User: I have a nanobody designed against a CGGC domain protein from Bacillota.

Target: MIKIGTLTCLHSNNVCARVGCLKAFQNRSDFFDGYSPDTLLGAMMTCNGCKSVNPKEPDVDEEILEKIDRLVSEEIKVVHVGACRLDREKKECPRIAKICEMIESRGIQVVRGTHRES

Starting nanobody: EVQLVESGGGVVQPGGSLRLSCAASGFIISKNYMYWYRQAAGIERELIASIRKDAITYYVDSVKGRFTISRDNSENTMYLQMNSLRAEDTGLYYCAALIRVRRHVFELYWGQGTLVTVSS

This is the structural model for those sequences.
């Protein structure tokens, strides 16, 4: 049994209630296909906002560091990143990319994907 | 079959050193996140160190500067060099591997543990 978490774009909260991500996990579908029934979704975190809202780079942002430290202490082993990491041109948000690198530096696997859009 | 076998535990005086080994079979250690955990009597296992596929290491504060994780890819073996040992380092030491079991899904595999006792 392992614990996993999600990382999503804060701005997407304006229109996304996370139903797709949650359904995919609950059904063990899409990027969650193969997790056992007793796998726990133990964390949900956001990027804390774009540069205009949060001008600190993630690696000196105490709030992001605190959240990542909590992933470690809670034994989160895999973080799935939502499609909201991508802009309309399918480019990954640089802030989320940096946070993923920081998560990986703590020995936590990152998987870029949750549910597939229909 | 994935197997992890720890060795190198023993009794040592405070201030002493030990080197633990984790021999892996059924997977390639350099392609996976690998971990050392320890478990003192009566408490849950705690992560103490990890090594990434690209060899970047992570240590919890209580062992940083005293413990060094490394690996020998030709021997498919991970090591933990433990220096300046203290009584609170006493416990059962486990290695673990996070291994892909599906295209996007990972599972954590454990060794059986090796006992380290730091006592006067």
């Amino acid at each position: 049994m392992i614990k996993i978490g999600t990382l999503t774009c804060l701005h997407s909260n304006n229109v996304c209630a996370r139903v797709g991500c949650l359904k995919a996990f609950q059904n063990r579908s899409d990027f969650f296909d193969g997790y056992s029934p007793d796998t726990l979704l133990g964390a949900m975190m956001t990027c804390n906002g774009c540069k205009s809202v949060n001008p600190k780079e993630p690696d000196v942002d105490e709030e992001i560091l605190e959240k990542i430290d909590r992933l470690v202490s809670e034994e989160i082993k895999v973080v799935h990143v939502g499609a909201c990491r991508l802009d309309r041109e399918k480019k990954e948000c640089p802030r989320i990319a940096k946070i993923c690198e920081m998560i990986e530096s703590r020995g936590i696997q990152v998987v870029r994907g949750t549910h597939r859009e229909s | 079959e994935v197997q992890l076998v720890e060795s190198g535990g023993g009794v040592v005086q405070p201030g002493g050193s030990l080197r633990l080994s984790c021999a892996a079979s059924g997977f390639i250690i350099s392609k996976n996140y690998m971990y050392w955990y320890r478990q003192a009597a009566g408490i849950e296992r705690e992560l103490i160190a990890s090594i990434r596929k690209d060899a970047i290491t992570y240590y919890v504060d209580s062992v940083k500067g005293r413990f060094t994780i490394s690996r020998d890819n030709s021997e498919n073996t991970m090591y933990l060099q433990m220096n300046s040992l203290r009584a609170e380092d006493t416990g059962l030491y486990y290695c673990a591997a996070l291994i892909r079991v599906r295209r996007h899904v990972f599972e954590l595999y454990w060794g059986q543990g090796t006992l380290v006792t730091v006592s006067s």

How does it sit?

Expert: The binder's CDR3 lays R102, H104 and V105 along the target's F31 to Y35 loop, and sets F106 against target strand residues V78, Q109 and V111. Binder Y33 and Y35 in CDR1 gather around target G107, CDR2 meets the helical stretch at target E104 to R106, and framework Y37 hydrogen bonds to target E75 and K77.

Numbering is sequential along each chain, with no antibody scheme. However plausible, these structures and binding effects are computed rather than measured. Each trial is compared with the parent sequence, the best design so far.

User: What do Y58W and F106Y do? Binder Y58 rests on target V72 and R106, and F106 on that strand patch.

Expert: Predicted affinity is much lower, and no reliable binding pose emerges. Both aromatic side chains grow, but this trial cannot separate their effects.

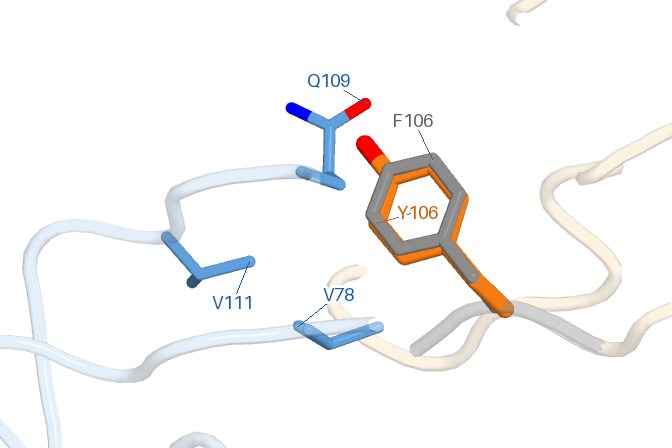
F106Y is overlaid on the parent pose near target V78, Q109 and V111, with the old side chain gray, the new orange and the target blue. The close-ups each come from a single predicted structure, whose polar contacts are dashed; some don't hold up in repeat predictions, and the text doesn't count them.

User: What about H104M with F106E? Binder H104 touches target F31, while F106 covers the strands.

Expert: The pair is computed to be strongly unfavorable, leaving the binder's placement uncertain. A charge against the target's valines is plausibly costly, though H104M may contribute.

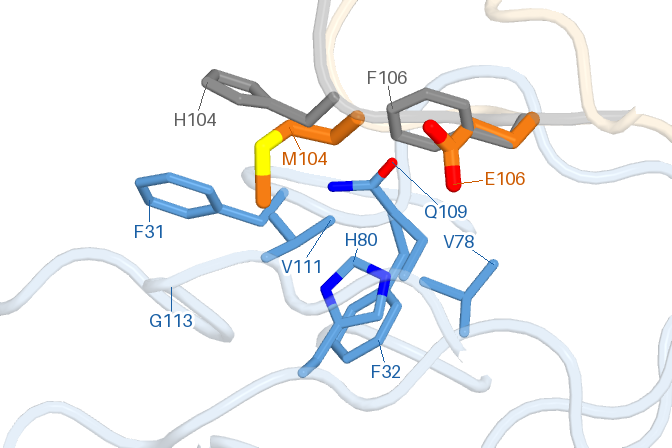
H104M and F106E are overlaid on the parent pose near target F31, V78, Q109 and V111.

User: And F106Y alone, changing the ring that meets target V78, Q109 and V111?

Expert: Predicted affinity is far lower, with no dependable pose. One added hydroxyl is enough, which suggests that the ring's tip sits somewhere too tight or too nonpolar for it. This substitution could explain the first trial by itself.

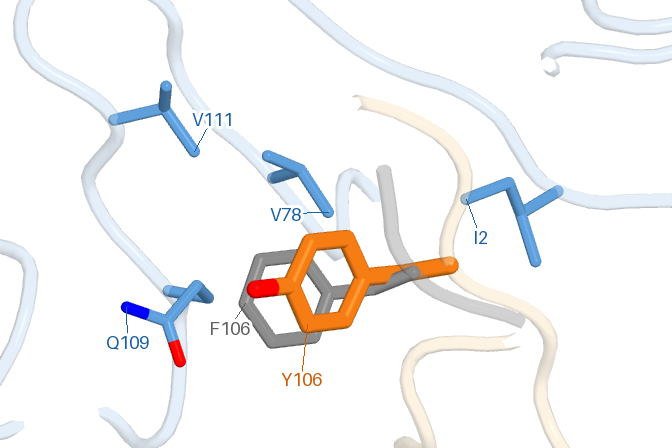
F106Y is overlaid on the parent pose near target I2, V78, Q109 and V111.

User: How do Y33F and V105T fare? Binder Y33 lies against target G107, I108 and Q109, and V105 against target F32, G34 and Y35.

Expert: Predicted affinity is higher, and both substitutions enter the parent sequence. Binder F33 keeps the same contacts without a hydroxyl. Binder T105 keeps valine's contacts and adds target D33, hydrogen bonding to its backbone, while binder R102 now also packs against that aspartate. Threonine offers valine's branched shape plus a polar group, which may suit this loop, but neither substitution is isolated.

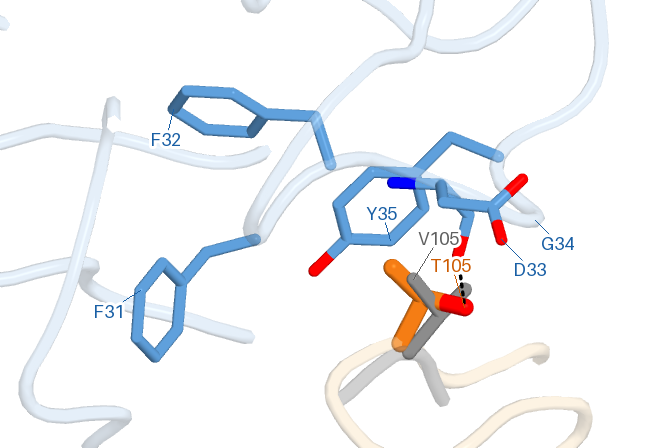
V105T is shown beside the target loop from F31 to Y35.

User: What happens with R52L and F106Y? Binder R52 forms a salt bridge with target E101 and touches target E104, and F106 sits on the strands.

Expert: This is computed to be very unfavorable, and no convincing complex forms. F106Y does that alone, so little can be learned about the leucine.

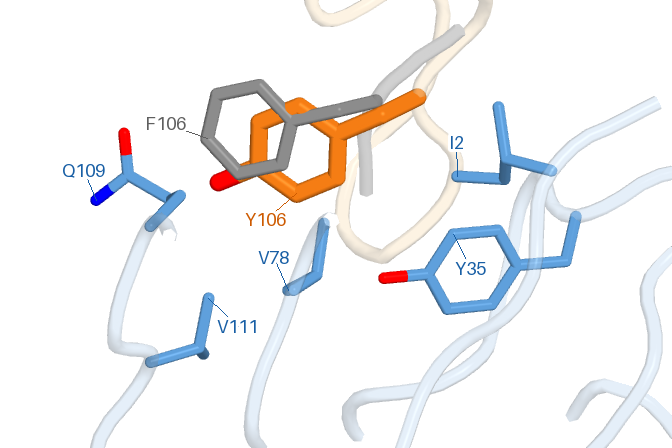
F106Y is overlaid on the parent pose among target I2, Y35, V78, Q109 and V111.

User: And R102G with F106A? Binder R102 makes a salt bridge with target D33 and touches target G34, while F106 meets the valines.

Expert: Much lower affinity is predicted, without a trustworthy pose. Losing the charge pair, the ring's broad nonpolar surface, or both could be responsible.

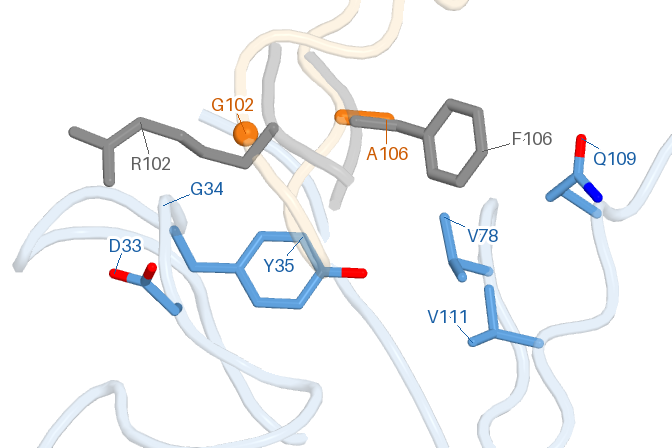
R102G and F106A are overlaid on the parent pose near target D33, G34, V78 and V111.

User: What of T57L and F106M? Binder T57 grazes target S105, and F106 lies on the strand patch.

Expert: Together they are computed to be highly unfavorable, and the pose is unresolved. Methionine is nonpolar but flexible, so the patch may need a flat ring, although T57L clouds that inference.

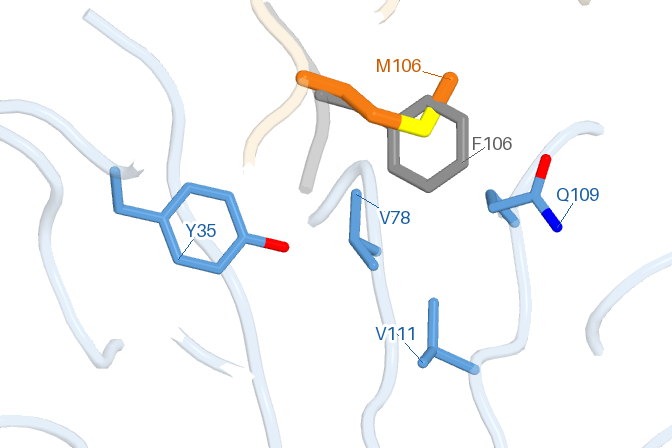
F106M is overlaid on the parent pose near target Y35, V78, Q109 and V111.

User: How about T57Y and V101N? Binder T57 and V101 only brush target S105 and G34, respectively.

Expert: Predicted affinity is much lower, and the binder finds no reliable placement. Such light original contacts do not explain so large an effect.

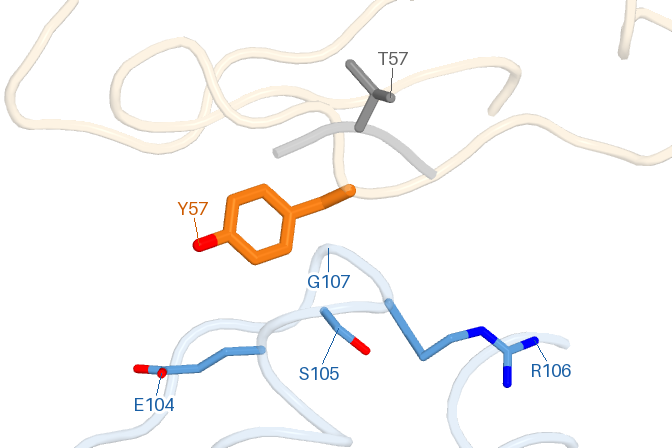
T57Y is shown with target E104, S105, R106 and G107.

User: What does I56T do? Binder I56 has marginal contact with target E101.

Expert: Predicted affinity is about unchanged, and the parent sequence keeps isoleucine. Binder T56 has no persistent target contact, while binder R52 gains a salt bridge with target E104. Position 56 seems to contribute little in this setting.

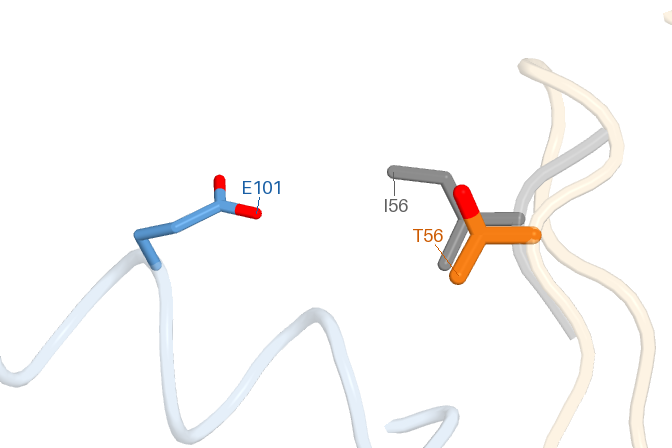
I56T is shown with target E101.

User: And S50G? Binder S50 just reaches target R106 and G107.

Expert: It is computed to be unfavorable. The glycine makes no steady contact. Binder Y58 leaves target V72 and gains target G107, and binder L98 loses target Q109, which gains a hydrogen bond from binder K53. Serine may help hold its neighbors in place, a job flexible glycine would do less well.

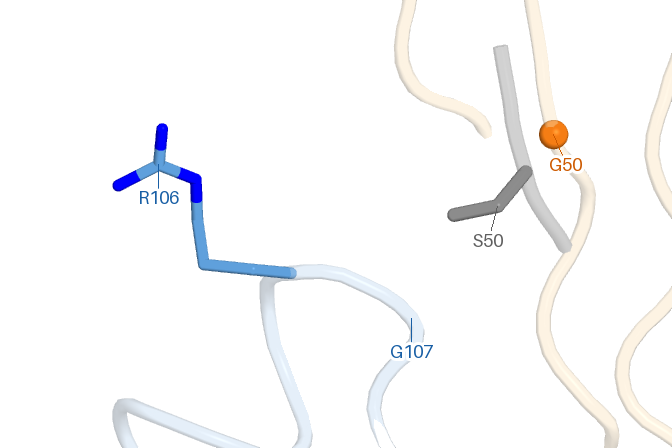
S50G is shown with target R106 and G107.

User: What about I56L and L98I? Binder I56 skims target E101, and L98 rests on target K77, V78 and Q109.

Expert: Predicted affinity is lower. Binder L56 has no stable contact, and I98 trades target V78 for target I2. Binder Y58 also loses target V72, and binder F106 loses target V111. Branching closer to the backbone at 98 may disturb the packing, though I56L could share the cost.

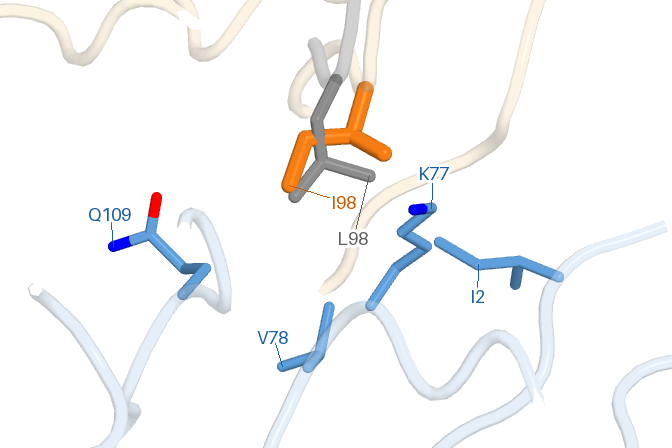
L98I is shown with target I2, K77, V78 and Q109.

User: How do R52A and T105R fare? Binder R52 engages target E101 and E104, while T105 lines the target's F32 to Y35 loop and bonds to its D33 backbone.

Expert: The combination is computed to be unfavorable. Binder A52 loses the salt bridge and hardly reaches target E104. Binder R105 bonds to the backbone of target G34 but gives up target F32 and D33, and binder R102 loses its packing on that loop. New contacts elsewhere, including a hydrogen bond from binder H104 to the target's D30 backbone, apparently fail to compensate. Arginine may be too long at 105, but either substitution could be responsible.

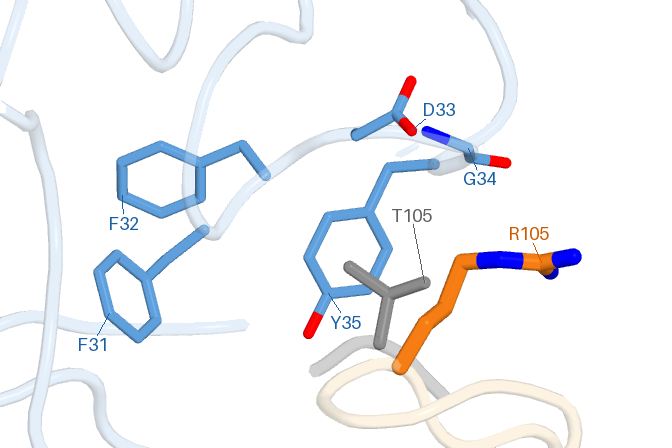
T105R is shown beside target F31 to Y35.

User: And L108Y? Binder L108 leans on target I2.

Expert: Far lower affinity is predicted, with no well-defined pose. Leucine against isoleucine is a compact nonpolar match, and the larger, polar-tipped tyrosine may not fit.

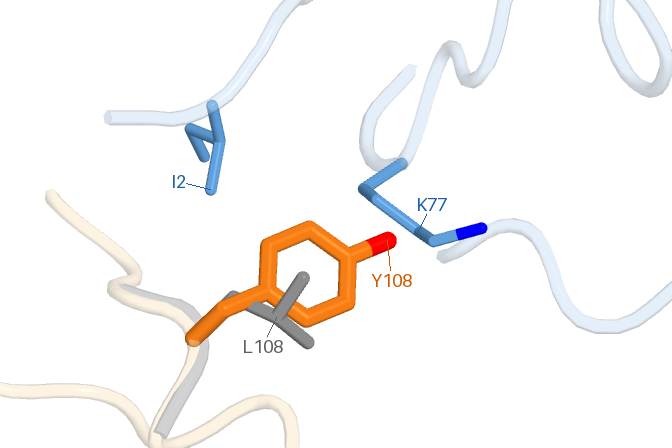
L108Y is overlaid on the parent pose near target I2 and K77.

User: What does F106S do, where the ring touches target V78, Q109 and V111?

Expert: It is computed to be strongly unfavorable, and the binder cannot be placed with confidence. A small polar side chain probably leaves the valines uncovered. Taken with F106Y, this suggests that both size and nonpolar character matter.

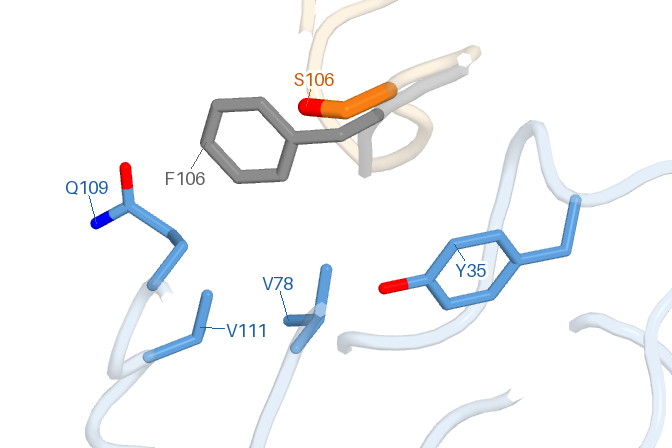
F106S is overlaid on the parent pose near target Y35, V78, Q109 and V111.

User: What of Y58R with T105V? Binder Y58 lies on target V72 and R106, and T105 bonds to the target's D33 backbone.

Expert: Predicted affinity is much lower. Binder R58 bonds to the backbone of target S105, but loses the ring's packing and brings a positive charge near target R106. Binder V105 loses the hydrogen bond to target D33, and binder R102 no longer packs against that residue. Charge repulsion and a looser hold on the loop may both count.

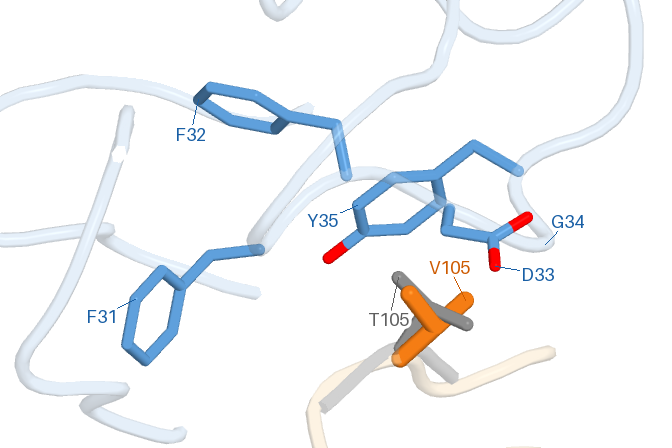
T105V is shown beside target F31 to Y35.

User: And R52N? Binder R52 pairs with target E101 and rests against target E104.

Expert: This substitution is computed to be favorable and joins the parent sequence. Binder N52 gives up the salt bridge but hydrogen bonds to the backbone of target E104, and binder I56 now packs against target S105. A short polar side chain may let CDR2 settle closer to the helix, outweighing a salt bridge from a long, flexible one.

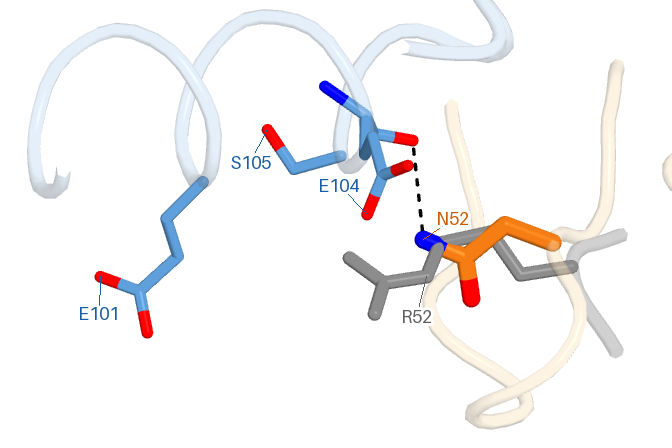
R52N is shown with target E101, E104 and S105.

User: How about R102N and F106N? Binder R102 holds target D33 and G34, and F106 covers the strand patch.

Expert: Predicted affinity is far lower, and no credible pose results. Asparagine can supply neither the charge at 102 nor the nonpolar surface at 106, though their shares of the loss are unknown.

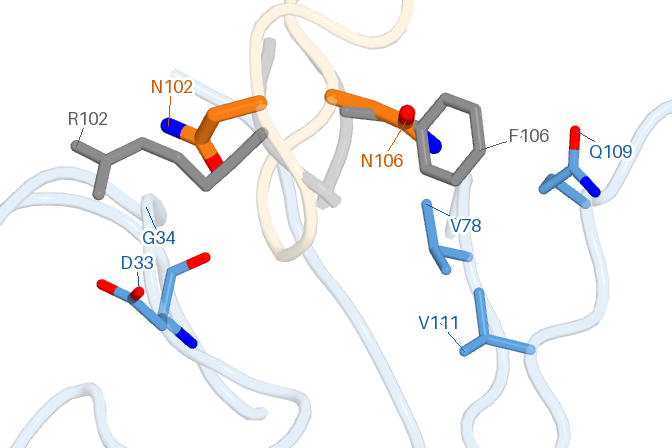
R102N and F106N are overlaid on the parent pose near target D33, G34, V78 and V111.

User: Which design comes out best?

Expert: The one carrying Y33F, R52N and V105T. Its predicted affinity is much higher than the starting design's, and its interface is modelled with confidence.

Final nanobody: EVQLVESGGGVVQPGGSLRLSCAASGFIISKNFMYWYRQAAGIERELIASINKDAITYYVDSVKGRFTISRDNSENTMYLQMNSLRAEDTGLYYCAALIRVRRHTFELYWGQGTLVTVSS

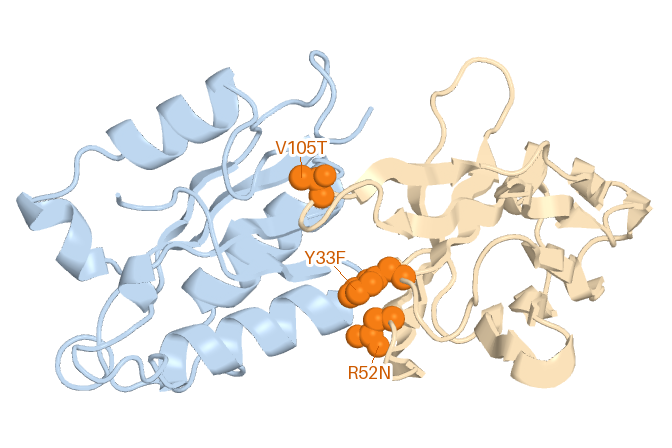
The final complex shows the target in pale blue and the binder in pale orange, with side chains that differ from the start as orange spheres.

User: What does this target want from a binder?

Expert: The predictions favor phenylalanine at binder 106, against target V78, Q109 and V111. Every trial replacing it is computed to be strongly unfavorable, although only tyrosine and serine appear alone. Nearby, leucine is preferred to tyrosine at binder 108, and possibly to isoleucine at 98.

On either side, the predictions favor short polar side chains that reach the target's backbone: binder N52 at target E104 and, less certainly, binder T105 at target D33. The best design also keeps binder R102 paired with target D33, binder F33 and Y35 around target G107, binder Y58 on target V72 and R106, and framework Y37 bonded to target E75 and K77, though no trial isolates their contributions.

The predictions argue against glycine at binder 50 and, from paired substitutions only, against arginine at 58 or 105 and T57Y together with V101N. Even a position that scarcely touches the target may not be free to change.